Designing a minibinder against a response regulatory domain

A phenylalanine on a surface loop was the landmark of this site on the target, a response regulatory domain-containing protein. The site also took in a cluster of acidic residues and a helix bearing an isoleucine and a tyrosine.

Target sequence: MKKGNILLVDDDEIYLYLVKKILSKISERIAISSFTDGEQAINFITNQTEVHQEVPEVILLDVNMPFLDGWGFLVEFEKLKPKLEKSIRIYLVTSSALPSDKQKAKEFQELTGYFVKPITEDNLKNILTEVYETNF

The starting binder, 90 residues long, met the site with two helices: DEEIEEAAEELIQLAVRFRELRQETKEVAYRMKEIERRRGSEEDEEEYRRLERRYERLKREIRRLLQRFKEKFAELIDKLIEFEDERRRQ

All structures and outcomes here were computed rather than measured, so real binding may differ.

1. The first variant changed binder alanine 29 to glycine and lysine 70 to alanine. Predicted engagement of the target waned sharply, and the starting design remained the baseline. Ala29, on the first helix, had rested against target Pro66 and Phe67, and Lys70, on the second, against target Tyr17. The variant could not be placed reliably. Glycine may have weakened the helix, or the shorter side chains may have given up too much contact.

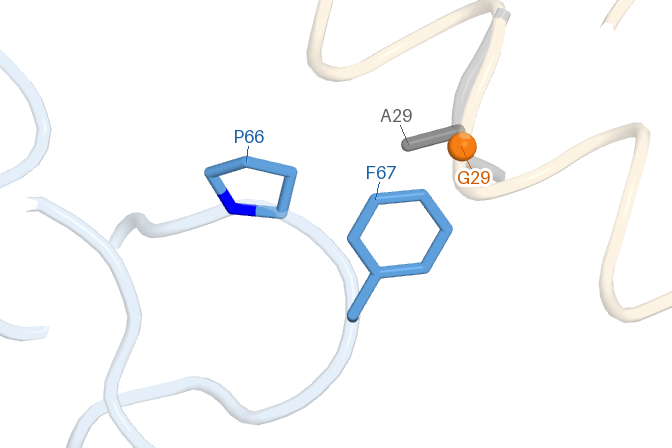
Alanine 29 to glycine, laid onto the earlier design's pose near target Pro66 and Phe67, with the old side chain gray, the new one orange and target residues blue. Only one of the repeated predictions is pictured each time, with dashes for its possible hydrogen bonds; the discussion ignores those that don't recur across predictions.

2. With lysine 26 changed to tyrosine and lysine 33 to arginine, the binder was expected to bind much like the baseline, which was retained. Both sat on the first helix and kept their hydrogen bonds to the target backbone, at Asn64 and Phe67 respectively. Tyr26 added a hydrogen bond to target Asp11 and contact with Pro66, while Arg33 leaned on Phe67. The extra contacts brought no evident gain.

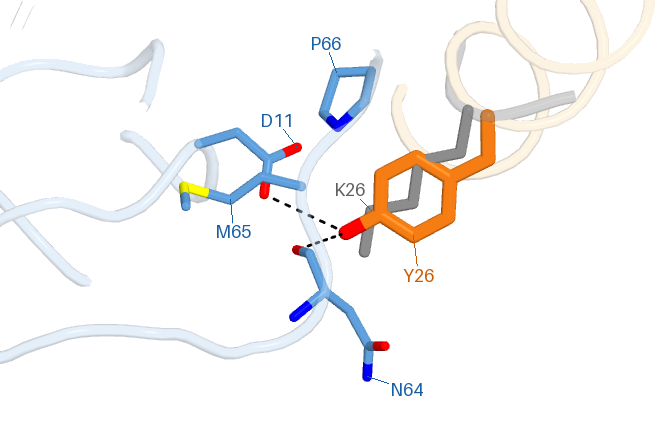
Lysine 26 to tyrosine, with target Asp11, Asn64, Met65 and Pro66.

3. Changing tyrosine 55 to phenylalanine and lysine 59 to aspartate, on the second helix, left the binder's modelled hold far looser, and both were dropped. Tyr55 had lain against target Phe67, and Lys59 had formed a salt bridge with target Glu13. No dependable arrangement emerged for the variant. Aspartate would be likely to repel that glutamate, although this pair alone could not assign the blame.

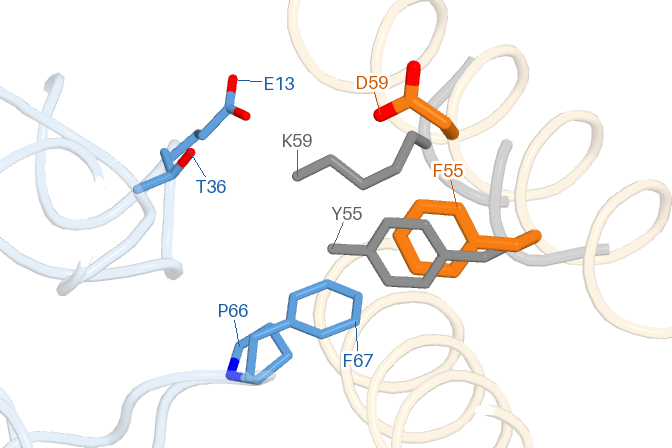
Tyrosine 55 to phenylalanine and lysine 59 to aspartate, with target Glu13, Thr36, Pro66 and Phe67.

4. Computed engagement by the variant changing lysine 26 to tyrosine and methionine 32 to histidine waned, so the baseline stood. Tyr26 again reached target Asp11 and Pro66, but this time lost Asn64. On the same helix, His32 failed to maintain the contact that methionine had made with target Phe67. Since Tyr26 was tolerated in variant 2, the loss of a flexible, nonpolar partner for that ring seemed the likelier cause.

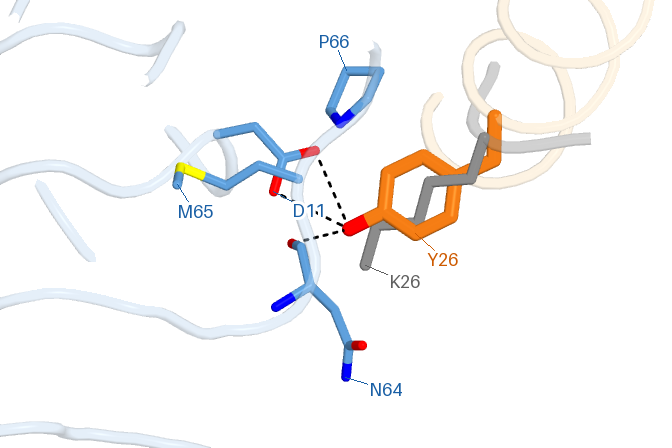
Lysine 26 to tyrosine, beside target Asp11, Asn64, Met65 and Pro66.

5. After changing lysine 26 to arginine and phenylalanine 73 to methionine, the binder ended up with about the same predicted affinity, and neither change was kept. Arg26 still held target Asn64 and added a salt bridge to Asp11. On the second helix, Met73 only grazed target Tyr17, where phenylalanine had covered both Tyr17 and Leu18. A gain and a loss may have cancelled, or both may have mattered little.

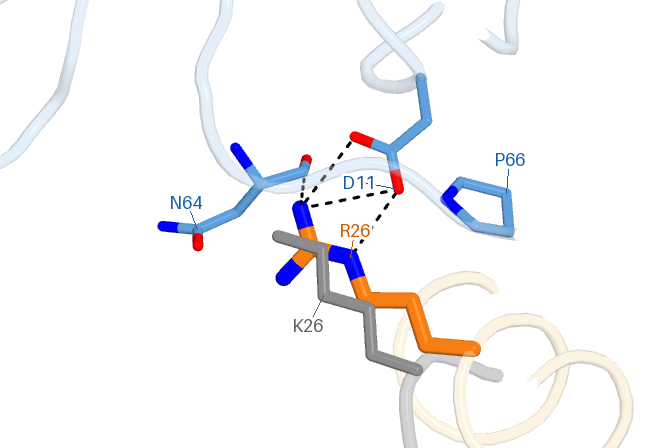
Lysine 26 to arginine, with target Asp11, Asn64 and Pro66.

6. Changing leucine 66 to phenylalanine and alanine 74 to glutamate left the predicted hold tighter, and this variant became the baseline. Both changes lay on the second helix. Phe66 kept leucine's contacts with target Glu13 and Ile14 and extended to Tyr17. Glu74 hydrogen bonded to that same tyrosine, where alanine had made no lasting contact. Binder Phe73 also reached target Lys21, and Lys33 settled against target Phe67. A tyrosine can accommodate both an aromatic neighbour and a polar partner, so either change could have helped.

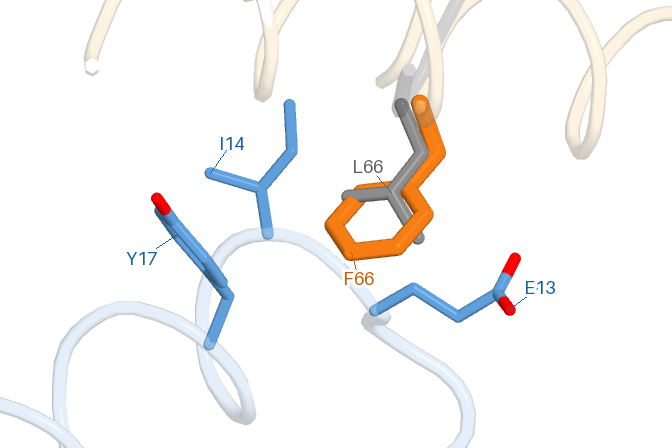
Leucine 66 to phenylalanine, with target Glu13, Ile14 and Tyr17.

7. Modelled engagement by the variant changing tyrosine 30 to alanine and arginine 63 to histidine intensified, and both were carried forward. On the second helix, Arg63 had only brushed target Glu13, whereas His63 lay against it and formed a hydrogen bond. The compact ring perhaps suited the distance better. Position 30, on the first helix, had no stable target contact before or after, but an indirect contribution remained possible.

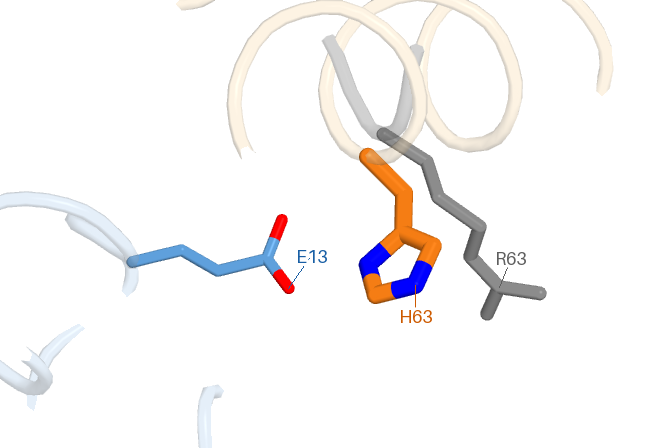
Arginine 63 to histidine, with target Glu13.

8. With lysine 70 changed to serine, the design ended up a far weaker binder in the prediction, so lysine stayed. Serine still touched target Tyr17, and binder Glu74 gained a salt bridge to target Lys21, but His63 no longer lay against target Glu13. These modest shifts did not fully explain so large a loss. Lysine's long hydrocarbon stem may have covered the tyrosine ring better than serine could.

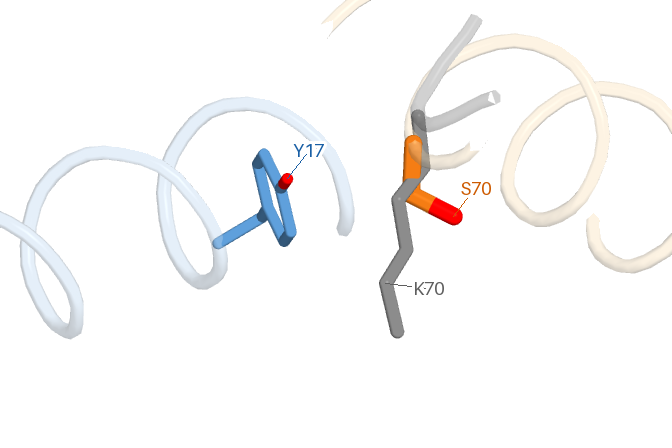
Lysine 70 to serine, with target Tyr17.

9. Changing lysine 33 to valine left the computed hold about as it was, and the baseline did not move. Valine gave up the hydrogen bond to the backbone of target Phe67 but stayed in contact with that residue. This suggested that nonpolar contact was enough here.

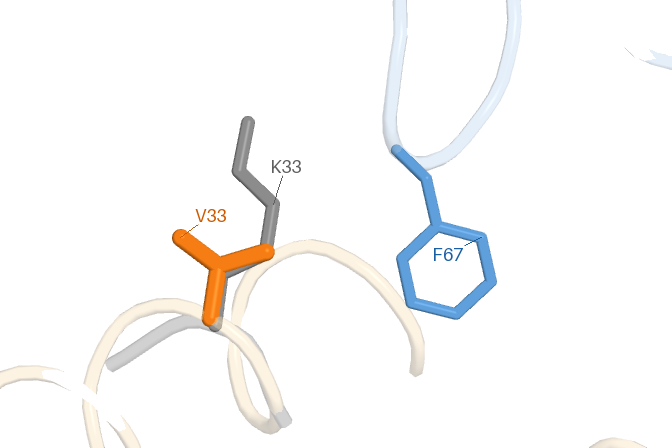
Lysine 33 to valine, with target Phe67.

10. Predicted engagement by the variant changing lysine 26 to isoleucine and phenylalanine 69 to methionine fell steeply, and it was set aside. Its position on the target became uncertain. Isoleucine could not supply the hydrogen bond that Lys26 had made to the backbone of target Asn64. Methionine removed the second-helix ring that had rested on target Ile14. Either loss could have been responsible.

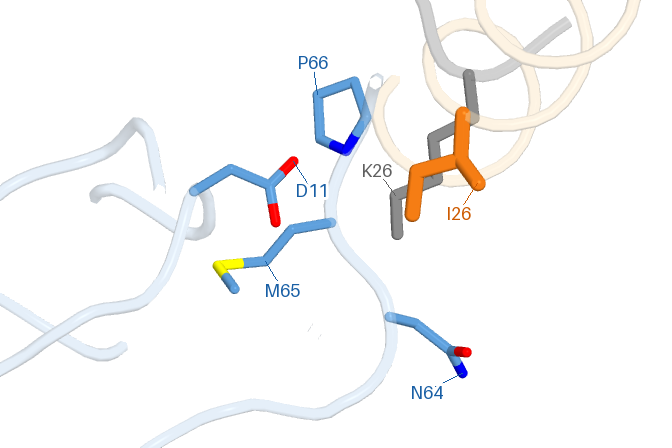
Lysine 26 to isoleucine, with target Asp11, Asn64, Met65 and Pro66.

11. With alanine 29 changed to methionine and phenylalanine 73 to isoleucine, the binder was expected to be much weaker, and neither change survived. No convincing complex was obtained. Methionine may have crowded target Pro66 and Phe67, where alanine had fitted. Alternatively, branched isoleucine may have failed to span target Tyr17, Leu18 and Lys21 as the flat ring had.

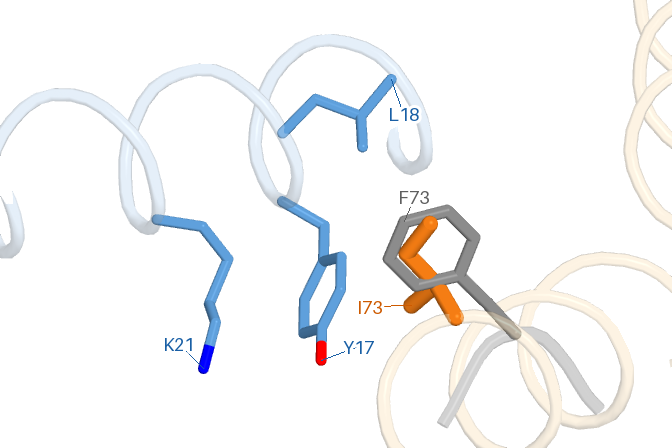
Phenylalanine 73 to isoleucine, with target Tyr17, Leu18 and Lys21.

12. Changing phenylalanine 69 to leucine, on its own, left the modelled hold far looser, so phenylalanine was retained. Phe69 had contacted only target Ile14, yet without it the binder had no well-defined placement. Leucine is also hydrophobic, so the ring's size or shape probably mattered, a reading consistent with the methionine in variant 10.

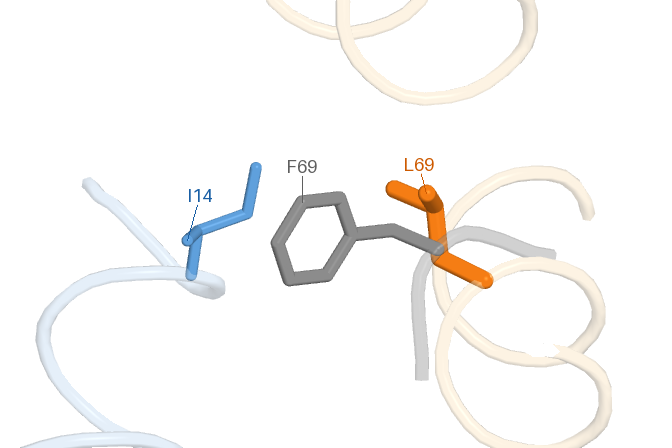
Phenylalanine 69 to leucine, with target Ile14.

13. Computed engagement by the variant changing phenylalanine 18 to tryptophan and methionine 32 to tryptophan, both on the first helix, dropped greatly, and the baseline stood. Trp18 kept the contacts with target Asp12, Glu13 and Ile14 and added a hydrogen bond to Asp12, while Trp32 still met target Phe67. However, binder Lys26, Ala29 and Lys33 lost their close fit against target Asn64, Pro66 and Phe67, respectively. The added bulk may have levered the helix away from that loop.

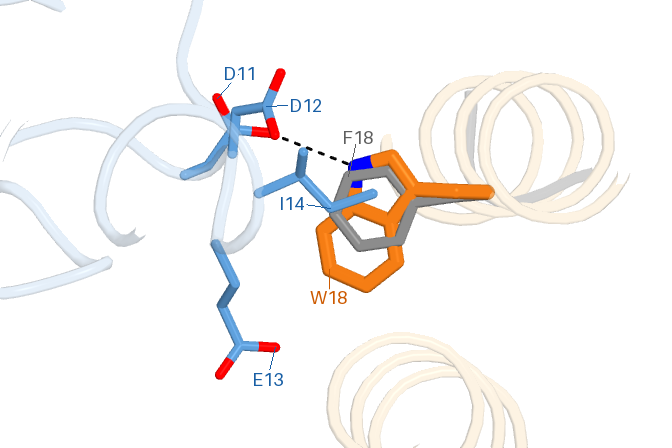
Phenylalanine 18 to tryptophan, with target Asp11, Asp12, Glu13 and Ile14.

14. With lysine 26 changed to histidine, the design ended up a stronger predicted binder and became the baseline. Lysine had engaged only target Asn64, whereas His26 hydrogen bonded to Asp11 and Asn64 and nestled against Asn64 and Pro66. Nearby, binder Arg22 traded its salt bridge with target Asp12 for one with Asp62 and reached the Asn64 backbone. Tyrosine and arginine had also reached Asp11 in earlier pairs without a gain, so histidine's compact fit and the shift in Arg22 may have made the difference.

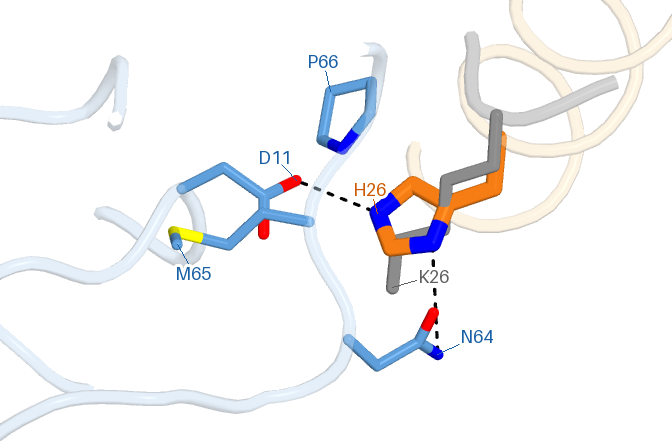
Lysine 26 to histidine, with target Asp11, Asn64, Met65 and Pro66.

15. Changing tyrosine 55 to phenylalanine and arginine 87 to asparagine left the expected hold essentially as it was, and neither was adopted. Phe55 kept the contact with target Phe67 and also touched Pro66. Position 87, near the end of the second helix, made no persistent target contact with either side chain.

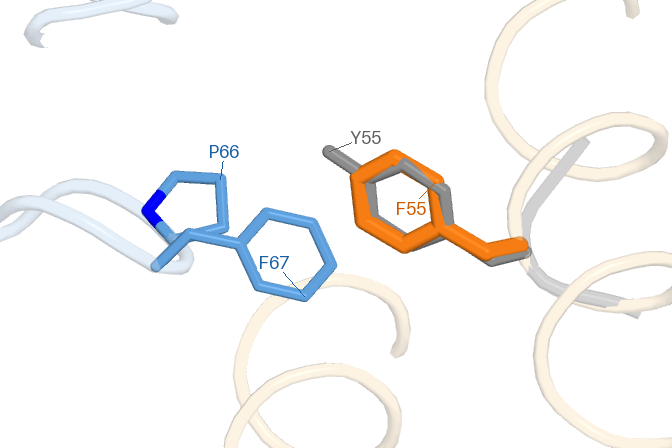
Tyrosine 55 to phenylalanine, with target Pro66 and Phe67.

16. Modelled engagement by the variant changing phenylalanine 66 to tyrosine and lysine 70 to tyrosine waned severely, and both were discarded. Tyr66 still met target Glu13, Ile14 and Tyr17, and Tyr70 still met Tyr17, but binder His63 lost its close fit against target Glu13, as in variant 8. The contacts explained little of the drop. A poorly accommodated hydroxyl or crowding between the rings was possible.

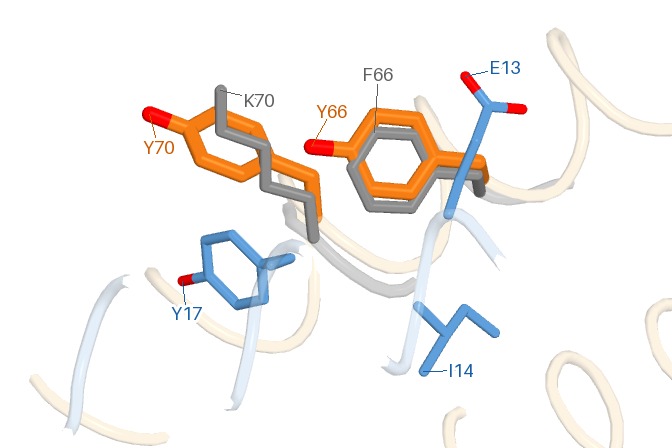
Phenylalanine 66 to tyrosine and lysine 70 to tyrosine, with target Glu13, Ile14 and Tyr17.

17. With tyrosine 55 changed to phenylalanine alone, the binder was predicted to bind much like the baseline, which kept its tyrosine. The ring again touched target Pro66 as well as Phe67, and the hydroxyl appeared dispensable. This pointed to aspartate 59 as the likelier problem in variant 3, although that variant had a different baseline.

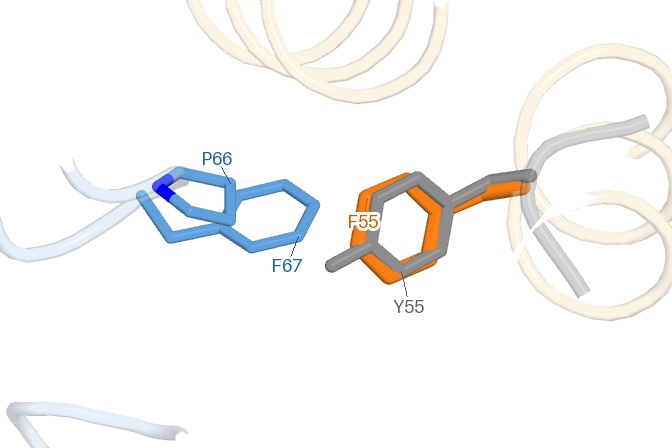
Tyrosine 55 to phenylalanine, beside target Pro66 and Phe67.

18. Changing phenylalanine 18 to tyrosine left the computed hold about the same, and the change was not kept. Tyr18 stayed against target Asp12 and Ile14 and added hydrogen bonds to Asp12 and the backbone of Glu13 and Ile14. Meanwhile, binder Arg22 regained its salt bridge to target Asp12 but lost its fit against Asp11 and its bond to the Asn64 backbone. These exchanges may have balanced out.

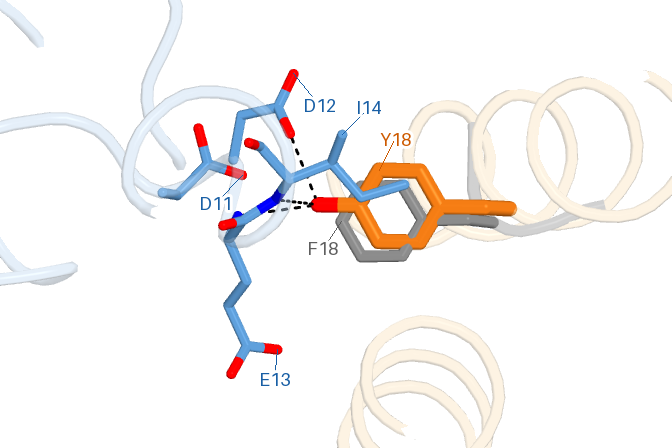
Phenylalanine 18 to tyrosine, with target Asp11, Asp12, Glu13 and Ile14.

The best design overall was variant 14, predicted to bind far better than the start. It combined lysine 26 to histidine, tyrosine 30 to alanine, arginine 63 to histidine, leucine 66 to phenylalanine and alanine 74 to glutamate.

Final sequence: DEEIEEAAEELIQLAVRFRELRQETHEVAARMKEIERRRGSEEDEEEYRRLERRYERLKREIHRLFQRFKEKFEELIDKLIEFEDERRRQ

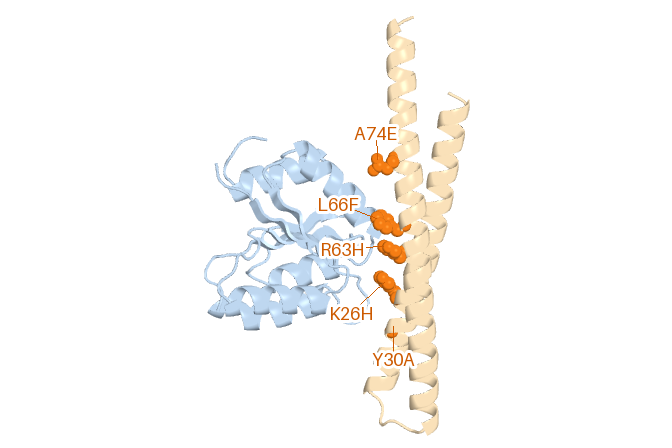
The whole final complex, with the target pale blue, the binder pale orange and side chains that differ from the start as orange spheres.

Along the target helix bearing Ile14, Tyr17 and Leu18, the predictions favored phenylalanines at binder positions 66, 69 and 73, with a long lysine at 70. The evidence was clearest for Phe69 and Lys70, each tested alone, while position 73 tolerated methionine in one pair. Polar partners bordered this patch, with binder His63 meeting target Glu13 and Glu74 meeting target Tyr17 and Lys21, though each arrived alongside another change.

At the target's acidic cluster and Asn64, the favored design offered Arg19 and Arg22 for salt bridges, phenylalanine at 18 (tyrosine served about as well), and a compact, hydrogen-bonding histidine at 26. Around target Pro66 and Phe67, it kept a small alanine at 29, a flexible methionine at 32 and an aromatic ring at 55, while position 33 was permissive.

The predictions disfavored replacing the ring at 69 or shortening Lys70. On the less certain evidence of paired changes, they also argued against an acid at 59, glycine or methionine at 29, histidine at 32, tryptophans at 18 and 32, and tyrosines at 66 and 70. Overall, they seemed to favor side chains that fitted without disturbing their neighbours, since added contacts alone often brought no gain.